# Minibinder design review: probable chorismate pyruvate-lyase

The target was a probable chorismate pyruvate-lyase from Pseudoalteromonas.

Target sequence: MLSFPISLPCKWYSGSFDTPELRMISRYLQSWLLEEGSLTARLKATCEEFFVEVLSESRQPVPDELSRLFPDDEIQMWCREVLLWCDNQPVVYAQSWIPESLQAMTKLGTTPLGEVLFQTPKWTRGEVEITLIDEPLYELLDKLNLKHETKSARRSVFTQGEFSMLVCEAFLLEPKKT

Starting binder sequence: MLSYAEYRKRRAKAFKFMKKRLKAALGDDDDDDDEINEALKSFDKGLKRDPSVTFVVGGRRFSFTLKLD

The two are predicted to dock like this:
Amino acid sequence: MLSFPISLPCKWYSGSFDTPELRMISRYLQSWLLEEGSLTARLKATCEEFFVEVLSESRQPVPDELSRLFPDDEIQMWCREVLLWCDNQPVVYAQSWIPESLQAMTKLGTTPLGEVLFQTPKWTRGEVEITLIDEPLYELLDKLNLKHETKSARRSVFTQGEFSMLVCEAFLLEPKKT
Amino acid sequence: MLSYAEYRKRRAKAFKFMKKRLKAALGDDDDDDDEINEALKSFDKGLKRDPSVTFVVGGRRFSFTLKLD
């Protein structure tokens, strides 16, 4: 039985692919991991059908390994997990950690979180960090009829004023080349 | 540009895909079938009006977009 949130690795690397642990990542996928614009917009451009499925969305205690990324008073945050499907293929698993006060504002009749990120004033994106994920994704991969294989992932902290938000994206499949 | 017949074909494909995803996400018990069927009706109706449809079922949000050129 799939349990949420999916536990992500503690060790993350700066976006330098010279690191031996990251050398298995293809140059094509590296360009996606280092995407400076909207990953969602870039994915939409690769496909005719784009589908977002929310797997889980709930208030969760902030894991100890993530607490240093957020202000000291962020003890619980809204954790949102989604799959991004391109042409019936599950390409990206995303896990986001969102301040509760920000989540409350968006629930009061505002648009989905992705649109909030691009409103004025804009969010400042921190350094992109990269990791590899294996066992934590296996149950999800089973549900999707995908083989157990190591997957690459990125994360960034986005900040605006007092708010800090974490966005993690793991590529379950390589996006289609256009 | 898609022809009307081609657009209808893509909507039918999307309907089958969405049905599969909703069943996988919400399970197969009888209580969920009614909720799934209502969601599929909403999805089908929405997709006839707009290539981008968002809906909620079983407390979960779904967003689907057909890219039209």

All structures and binding outcomes here were computed predictions, not measurements.

## Helix 1 and the target's Phe51

Round 1 introduced F17K and A25M and gave a poorer predicted binder, leaving the starting design as the running best. In the binder's first helix, Phe17 had rested against the target's Phe51, Trp85 and Asn88, whereas Lys17 formed a salt bridge with target Glu49. Binder Met25 reached target Glu53, but binder Arg21 lost its salt bridge there. The new contacts apparently could not replace that bridge and the aromatic packing.

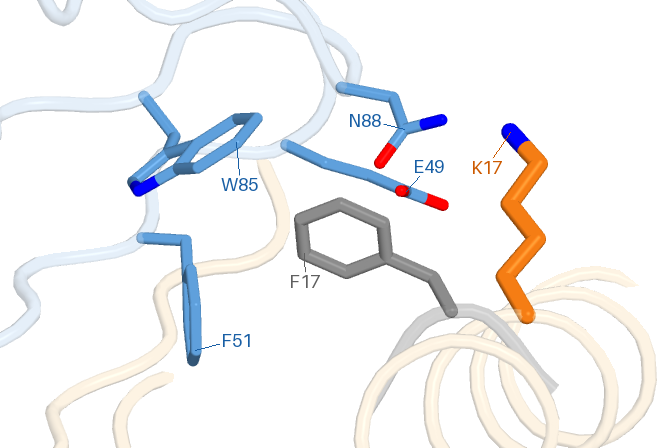
F17K beside target Glu49, Phe51, Trp85 and Asn88, with the old side chain gray, the new one orange and target residues blue. In every panel, a dashed line is a polar contact in that particular model; the text follows the consensus of the predictions, so the two can differ.

## Strand 2 and the loop beyond it

In round 2, T65Q and K67R made a far better predicted binder, which became the running best. Both positions kept their backbone hydrogen bonds, to target Phe50 and Glu48 respectively. Binder Gln65 added a hydrogen bond to target Lys44, while Arg67, in the following loop, bonded to the target backbone at Cys47 as well as Ala45. Arginine's several donors suit a cluster of carbonyls, though neither mutation was tested alone.

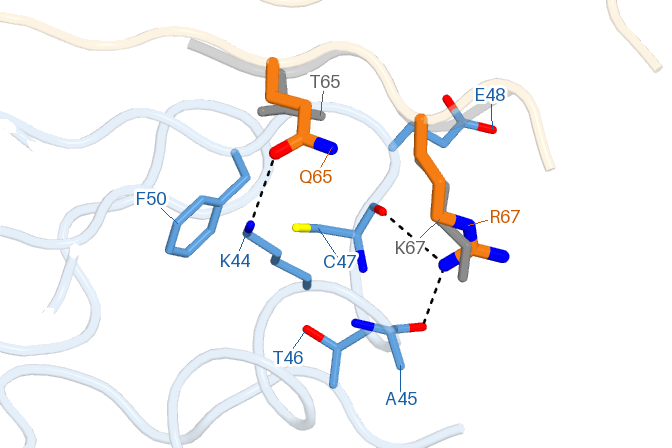
T65Q and K67R with target Lys44, Ala45, Cys47, Glu48 and Phe50.

Round 3 paired R61N with F62L, and the result was a far poorer predicted binder that could not be placed reliably on the target. The mutations removed binder Arg61, which had formed a salt bridge with target Glu57, and the ring of binder Phe62, which had lain against target Phe51 and Glu53. Either loss could have contributed.

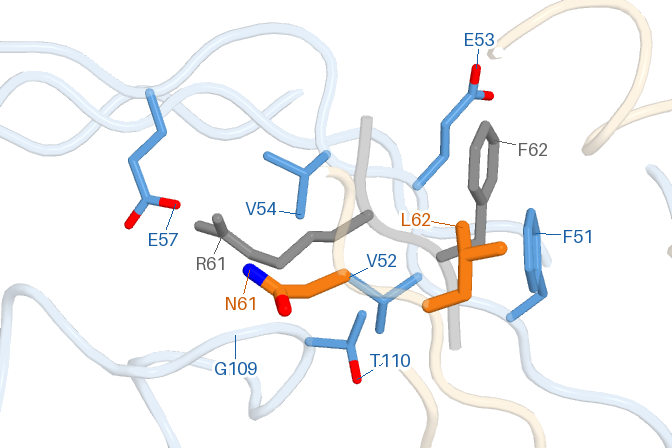
R61N and F62L near target Phe51, Glu53, Val54 and Glu57.

R61S, F62Y and S63Y gave a better predicted binder in round 4, and all three were carried forward. Binder Tyr63 kept the backbone bond to target Val52 and the contact with Thr110, and added packing against Val52. Binder Tyr62 preserved a ring against target Phe51 and Glu53, while binder Ser61 stayed paired with target Val54. The added packing may have outweighed the lost salt bridges to target Glu57 and Glu48 and the lost bond from binder Gln65 to target Lys44.

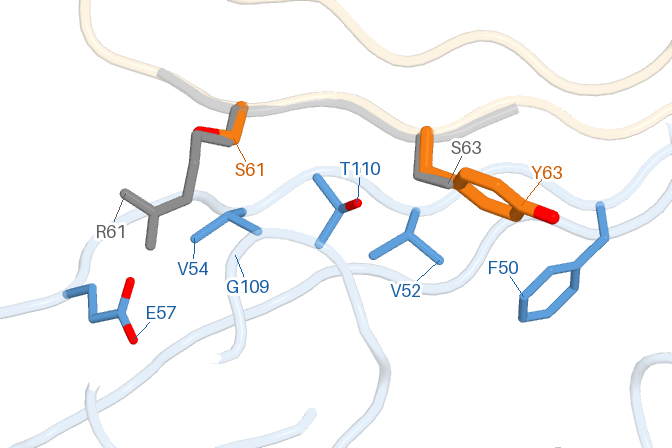
R61S and S63Y with target Val52, Val54, Glu57 and Thr110.

Round 5 tried A25N and Y63V, producing a much poorer predicted binder. Binder position 25 still only grazed target Glu53, but binder Val63 no longer reached target Thr110. Nearby, binder Ser61 lost its backbone bond to target Val54, and binder Arg60 its salt bridge to target Glu53. The larger side chain may have helped seat the strand.

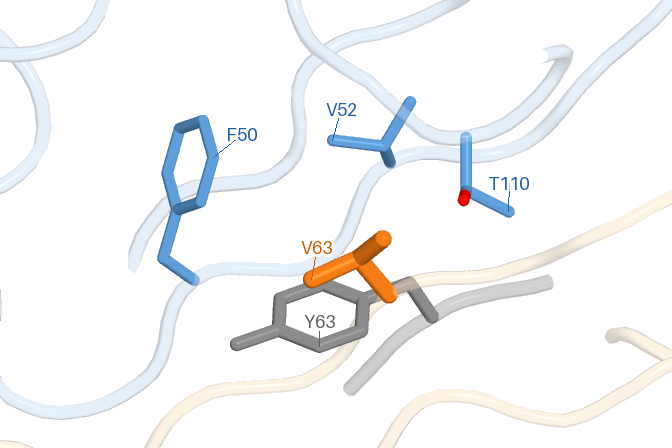
Y63V beside target Phe50, Val52 and Thr110.

## The periphery

With Y4E, G27D and S42I, round 6 was neither a better nor a poorer predicted binder, and the running best stood. These binder positions, in helix 1, a loop and helix 2, had made no lasting target contact, and the new Asp27 merely brushed target Met1.

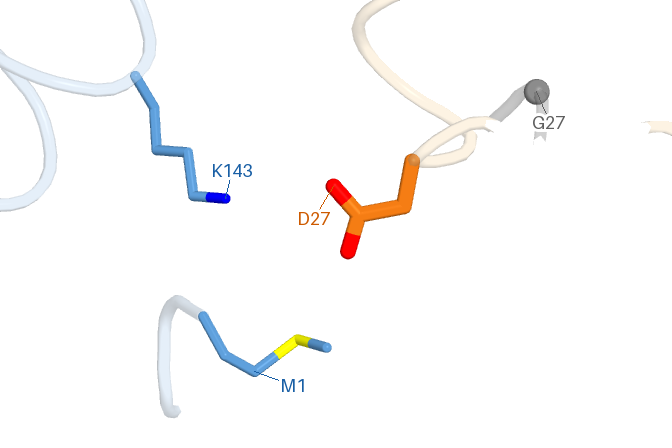
G27D near target Met1 and Lys143, with the old binder overlaid on the new pose.

## Side chains facing the target's Glu49, Phe51 and Glu53

Round 7 combined A25H, F64L and Q65F into a far poorer predicted binder. Binder Phe64 had spanned target Glu49 and Phe51, but Leu64 touched only Phe51, and binder Arg60 lost its salt bridge. Binder His25 made only glancing contact, and new packing by binder Phe65 against target Lys44 and Phe50 evidently did not compensate.

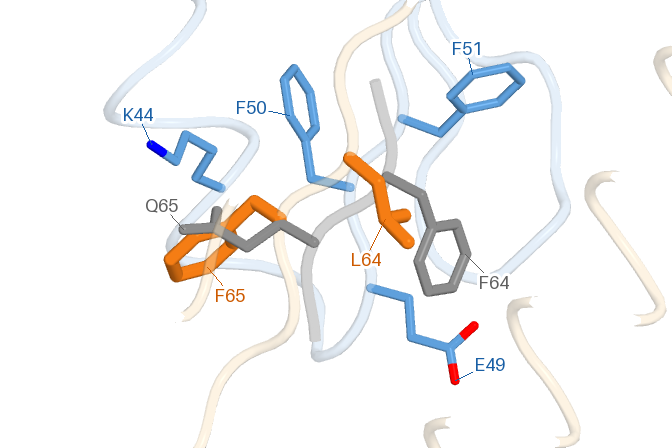
Q65F and F64L with target Lys44, Glu49, Phe50 and Phe51.

K13S, R60E and F64A followed in round 8, giving a far poorer predicted binder with no dependable bound structure. Binder Lys13 had hardly met the target. The likelier causes were the negative charge replacing the partner of target Glu53, and the removal of a ring that had covered target Glu49 and Phe51.

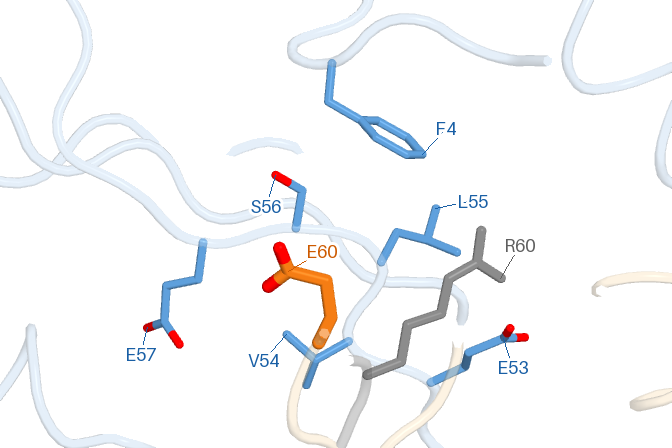
R60E near target Glu53, Leu55 and Glu57, with the variant overlaid on the earlier design's pose.

Round 9, M18Q with F64L, also yielded a far poorer predicted binder, and its placement was uncertain. Binder Met18 and Phe64 had both pressed against target Phe51, one from the helix and one from the strand. A polar amide and a smaller side chain probably enclosed that ring less well.

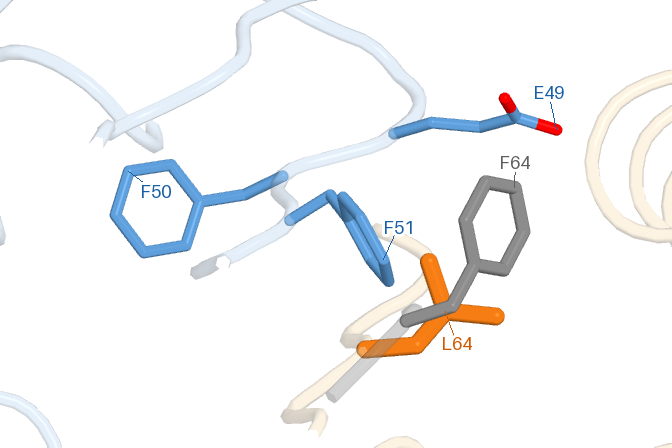
F64L beside target Glu49, Phe50 and Phe51.

In round 10, M18Q, F64I and L66V made a much poorer predicted binder, again without a reliable pose. Isoleucine and valine generally favor strands, but these were smaller than the residues they replaced, including binder Leu66, which had touched target Glu49. Strand preference seemingly could not make up for altered packing.

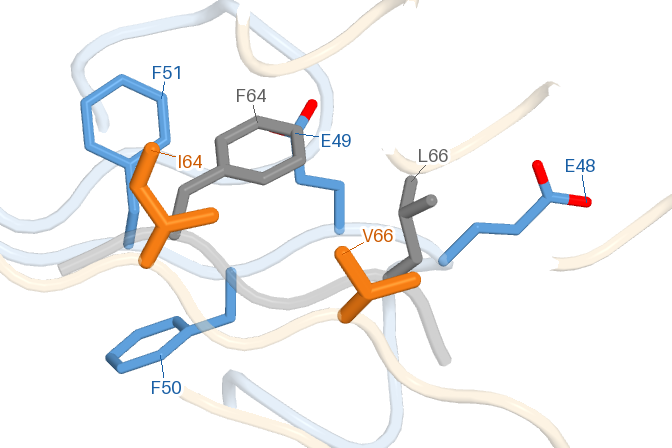
F64I and L66V with target Glu48, Glu49, Phe50 and Phe51.

## The binder's loop and C-terminus

Round 11 tested G27D and D69N and gave a comparable predicted binder, so neither was kept. Both binder positions lacked steady target contact before and after, which probably explained their indifference to charge.

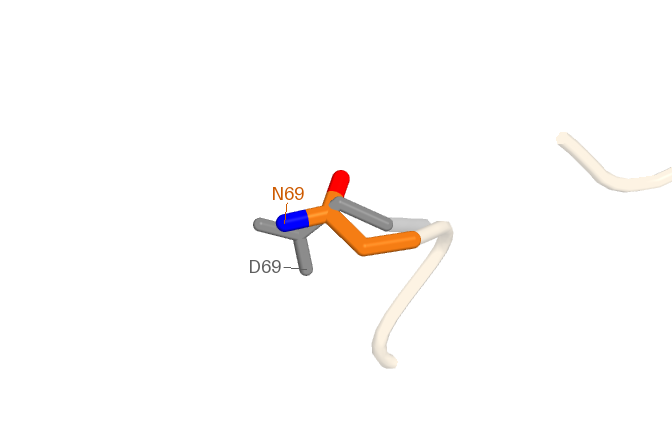
D69N, with no target residue near enough to draw.

## The paired strand and its neighboring helix

R60N and Y63R made round 12 a far poorer predicted binder. Binder Asn60 could not keep the salt bridge to target Glu53. Binder Arg63 gained one with target Glu115, but sat near the like charge of target Lys44 and stopped packing against Val52. Binder Ser61 also lost its hold on target Val54, suggesting that this end of the strand had loosened.

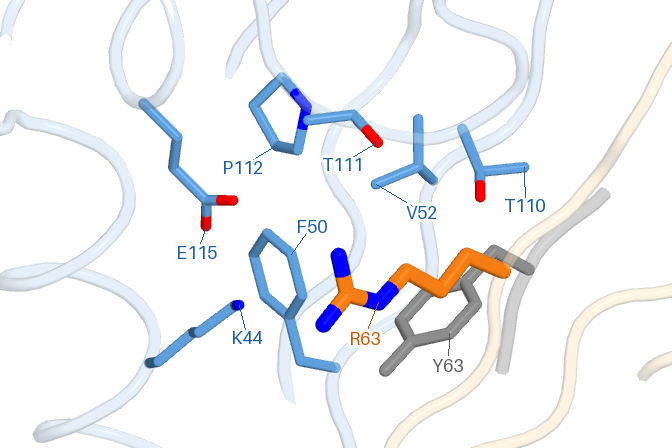
Y63R among target Lys44, Val52, Thr110 and Glu115.

Round 13 altered helix 1 with K13D, F17V and M18I, and the design was a far poorer predicted binder. Binder Ile18 still met target Phe51, but binder Val17 lost the packing against target Phe51 and Trp85, and binder Asp13 made no steady contact. Both salt bridges to target Glu53 disappeared. As in round 1, losing the ring at position 17 was a plausible cause, though not an isolated one.

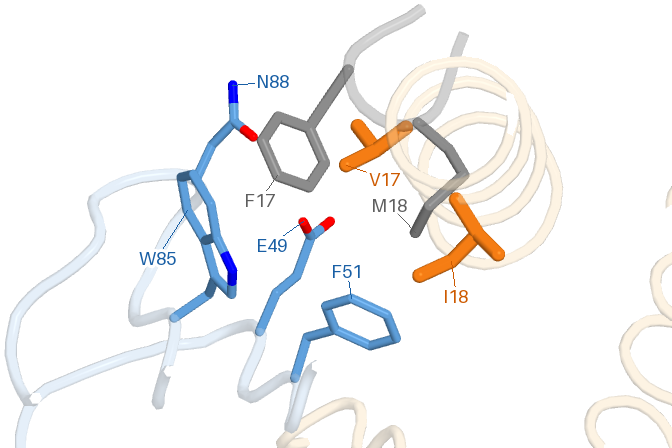
F17V and M18I with target Glu49, Phe51, Trp85 and Asn88.

Y63F, F64Y and Q65T produced a poorer predicted binder in round 14. Both binder rings kept their partners, and binder Thr65 added packing against target Phe50, so the contacts did not explain the decline.

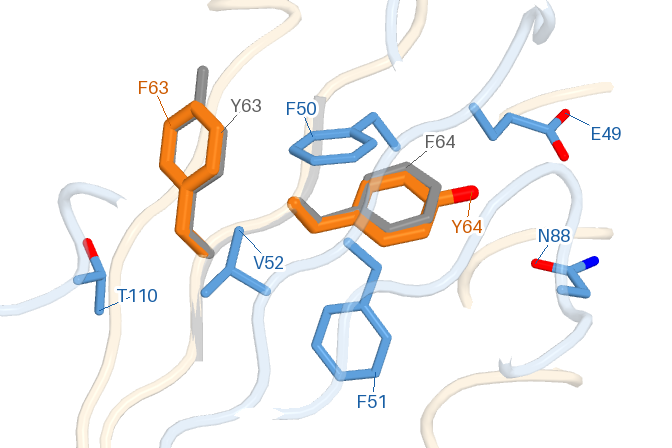
Y63F and F64Y beside target Glu49, Phe51, Val52 and Thr110.

Round 15 brought A25E and F64L together in a far poorer predicted binder whose position on the target was unresolved. Besides losing the ring at position 64, the binder gained an acid at a site close to target Glu53, which may have repelled it.

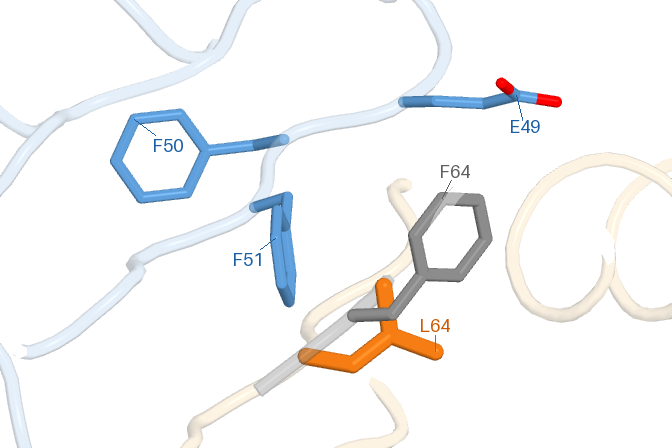
F64L near target Glu49, Phe50 and Phe51.

In round 16, M18L and F64L gave a much poorer predicted binder. Both leucines touched target Phe51, but binder position 64 lost target Glu49, and binder Arg60 slipped off target Leu55. Hydrophobic character alone therefore seemed insufficient, although F64L was never tested by itself.

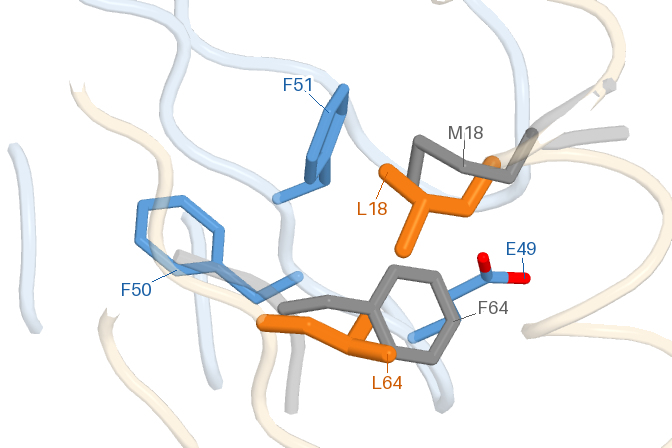
F64L and M18L with target Glu49, Phe50 and Phe51.

Round 17 introduced K13Y, R60Q and Y62N, making a far poorer predicted binder with no trustworthy pose. Binder Gln60 lacked the charge to pair with target Glu53, and binder Asn62 lacked the ring that had covered target Phe51 and Glu53. These likely costs could not be separated from the added bulk at binder position 13.

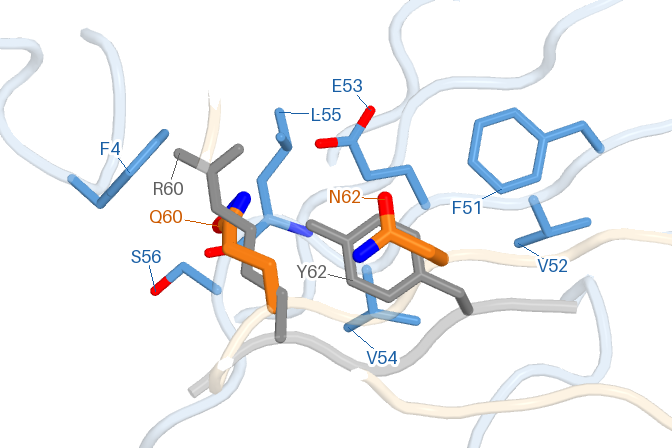
R60Q and Y62N near target Phe51, Glu53 and Leu55, with the variant overlaid on the earlier design's pose.

## The whole interface

The best design overall came from round 4. Carrying R61S, F62Y, S63Y, T65Q and K67R, it was a far better predicted binder than the start, with a confidently modelled interface.

Final binder sequence: MLSYAEYRKRRAKAFKFMKKRLKAALGDDDDDDDEINEALKSFDKGLKRDPSVTFVVGGRSYYFQLRLD

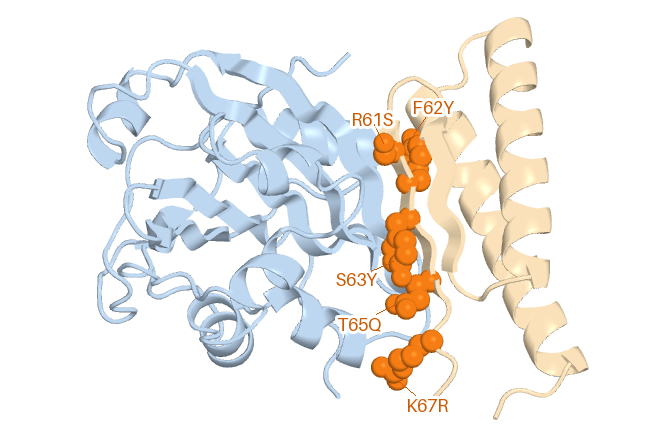
The final complex, with the target pale blue, the binder pale orange and side chains that differ from the start as orange spheres.

The predictions favored a binder whose backbone at positions 61, 63, 65 and 67 paired with target Val54, Val52, Phe50 and Glu48. Along it, they favored Tyr63 against target Val52 and Thr110, and Gln65 together with Arg67, which bonded to the target backbone at Lys44, Ala45 and Cys47. Serine sufficed at binder position 61. Around target Phe51, the preferred binder had aromatic rings at 17, 62 and 64 and methionine at 18, while its Arg21 and Arg60 supplied positive charge for target Glu53.

The predictions disfavored designs that shrank those rings, replaced Tyr63 or Met18, or removed the charge at position 60, though all of this evidence came from combined mutations. New salt bridges did not rescue designs that gave up aromatic packing, and mutations away from the interface made little predicted difference.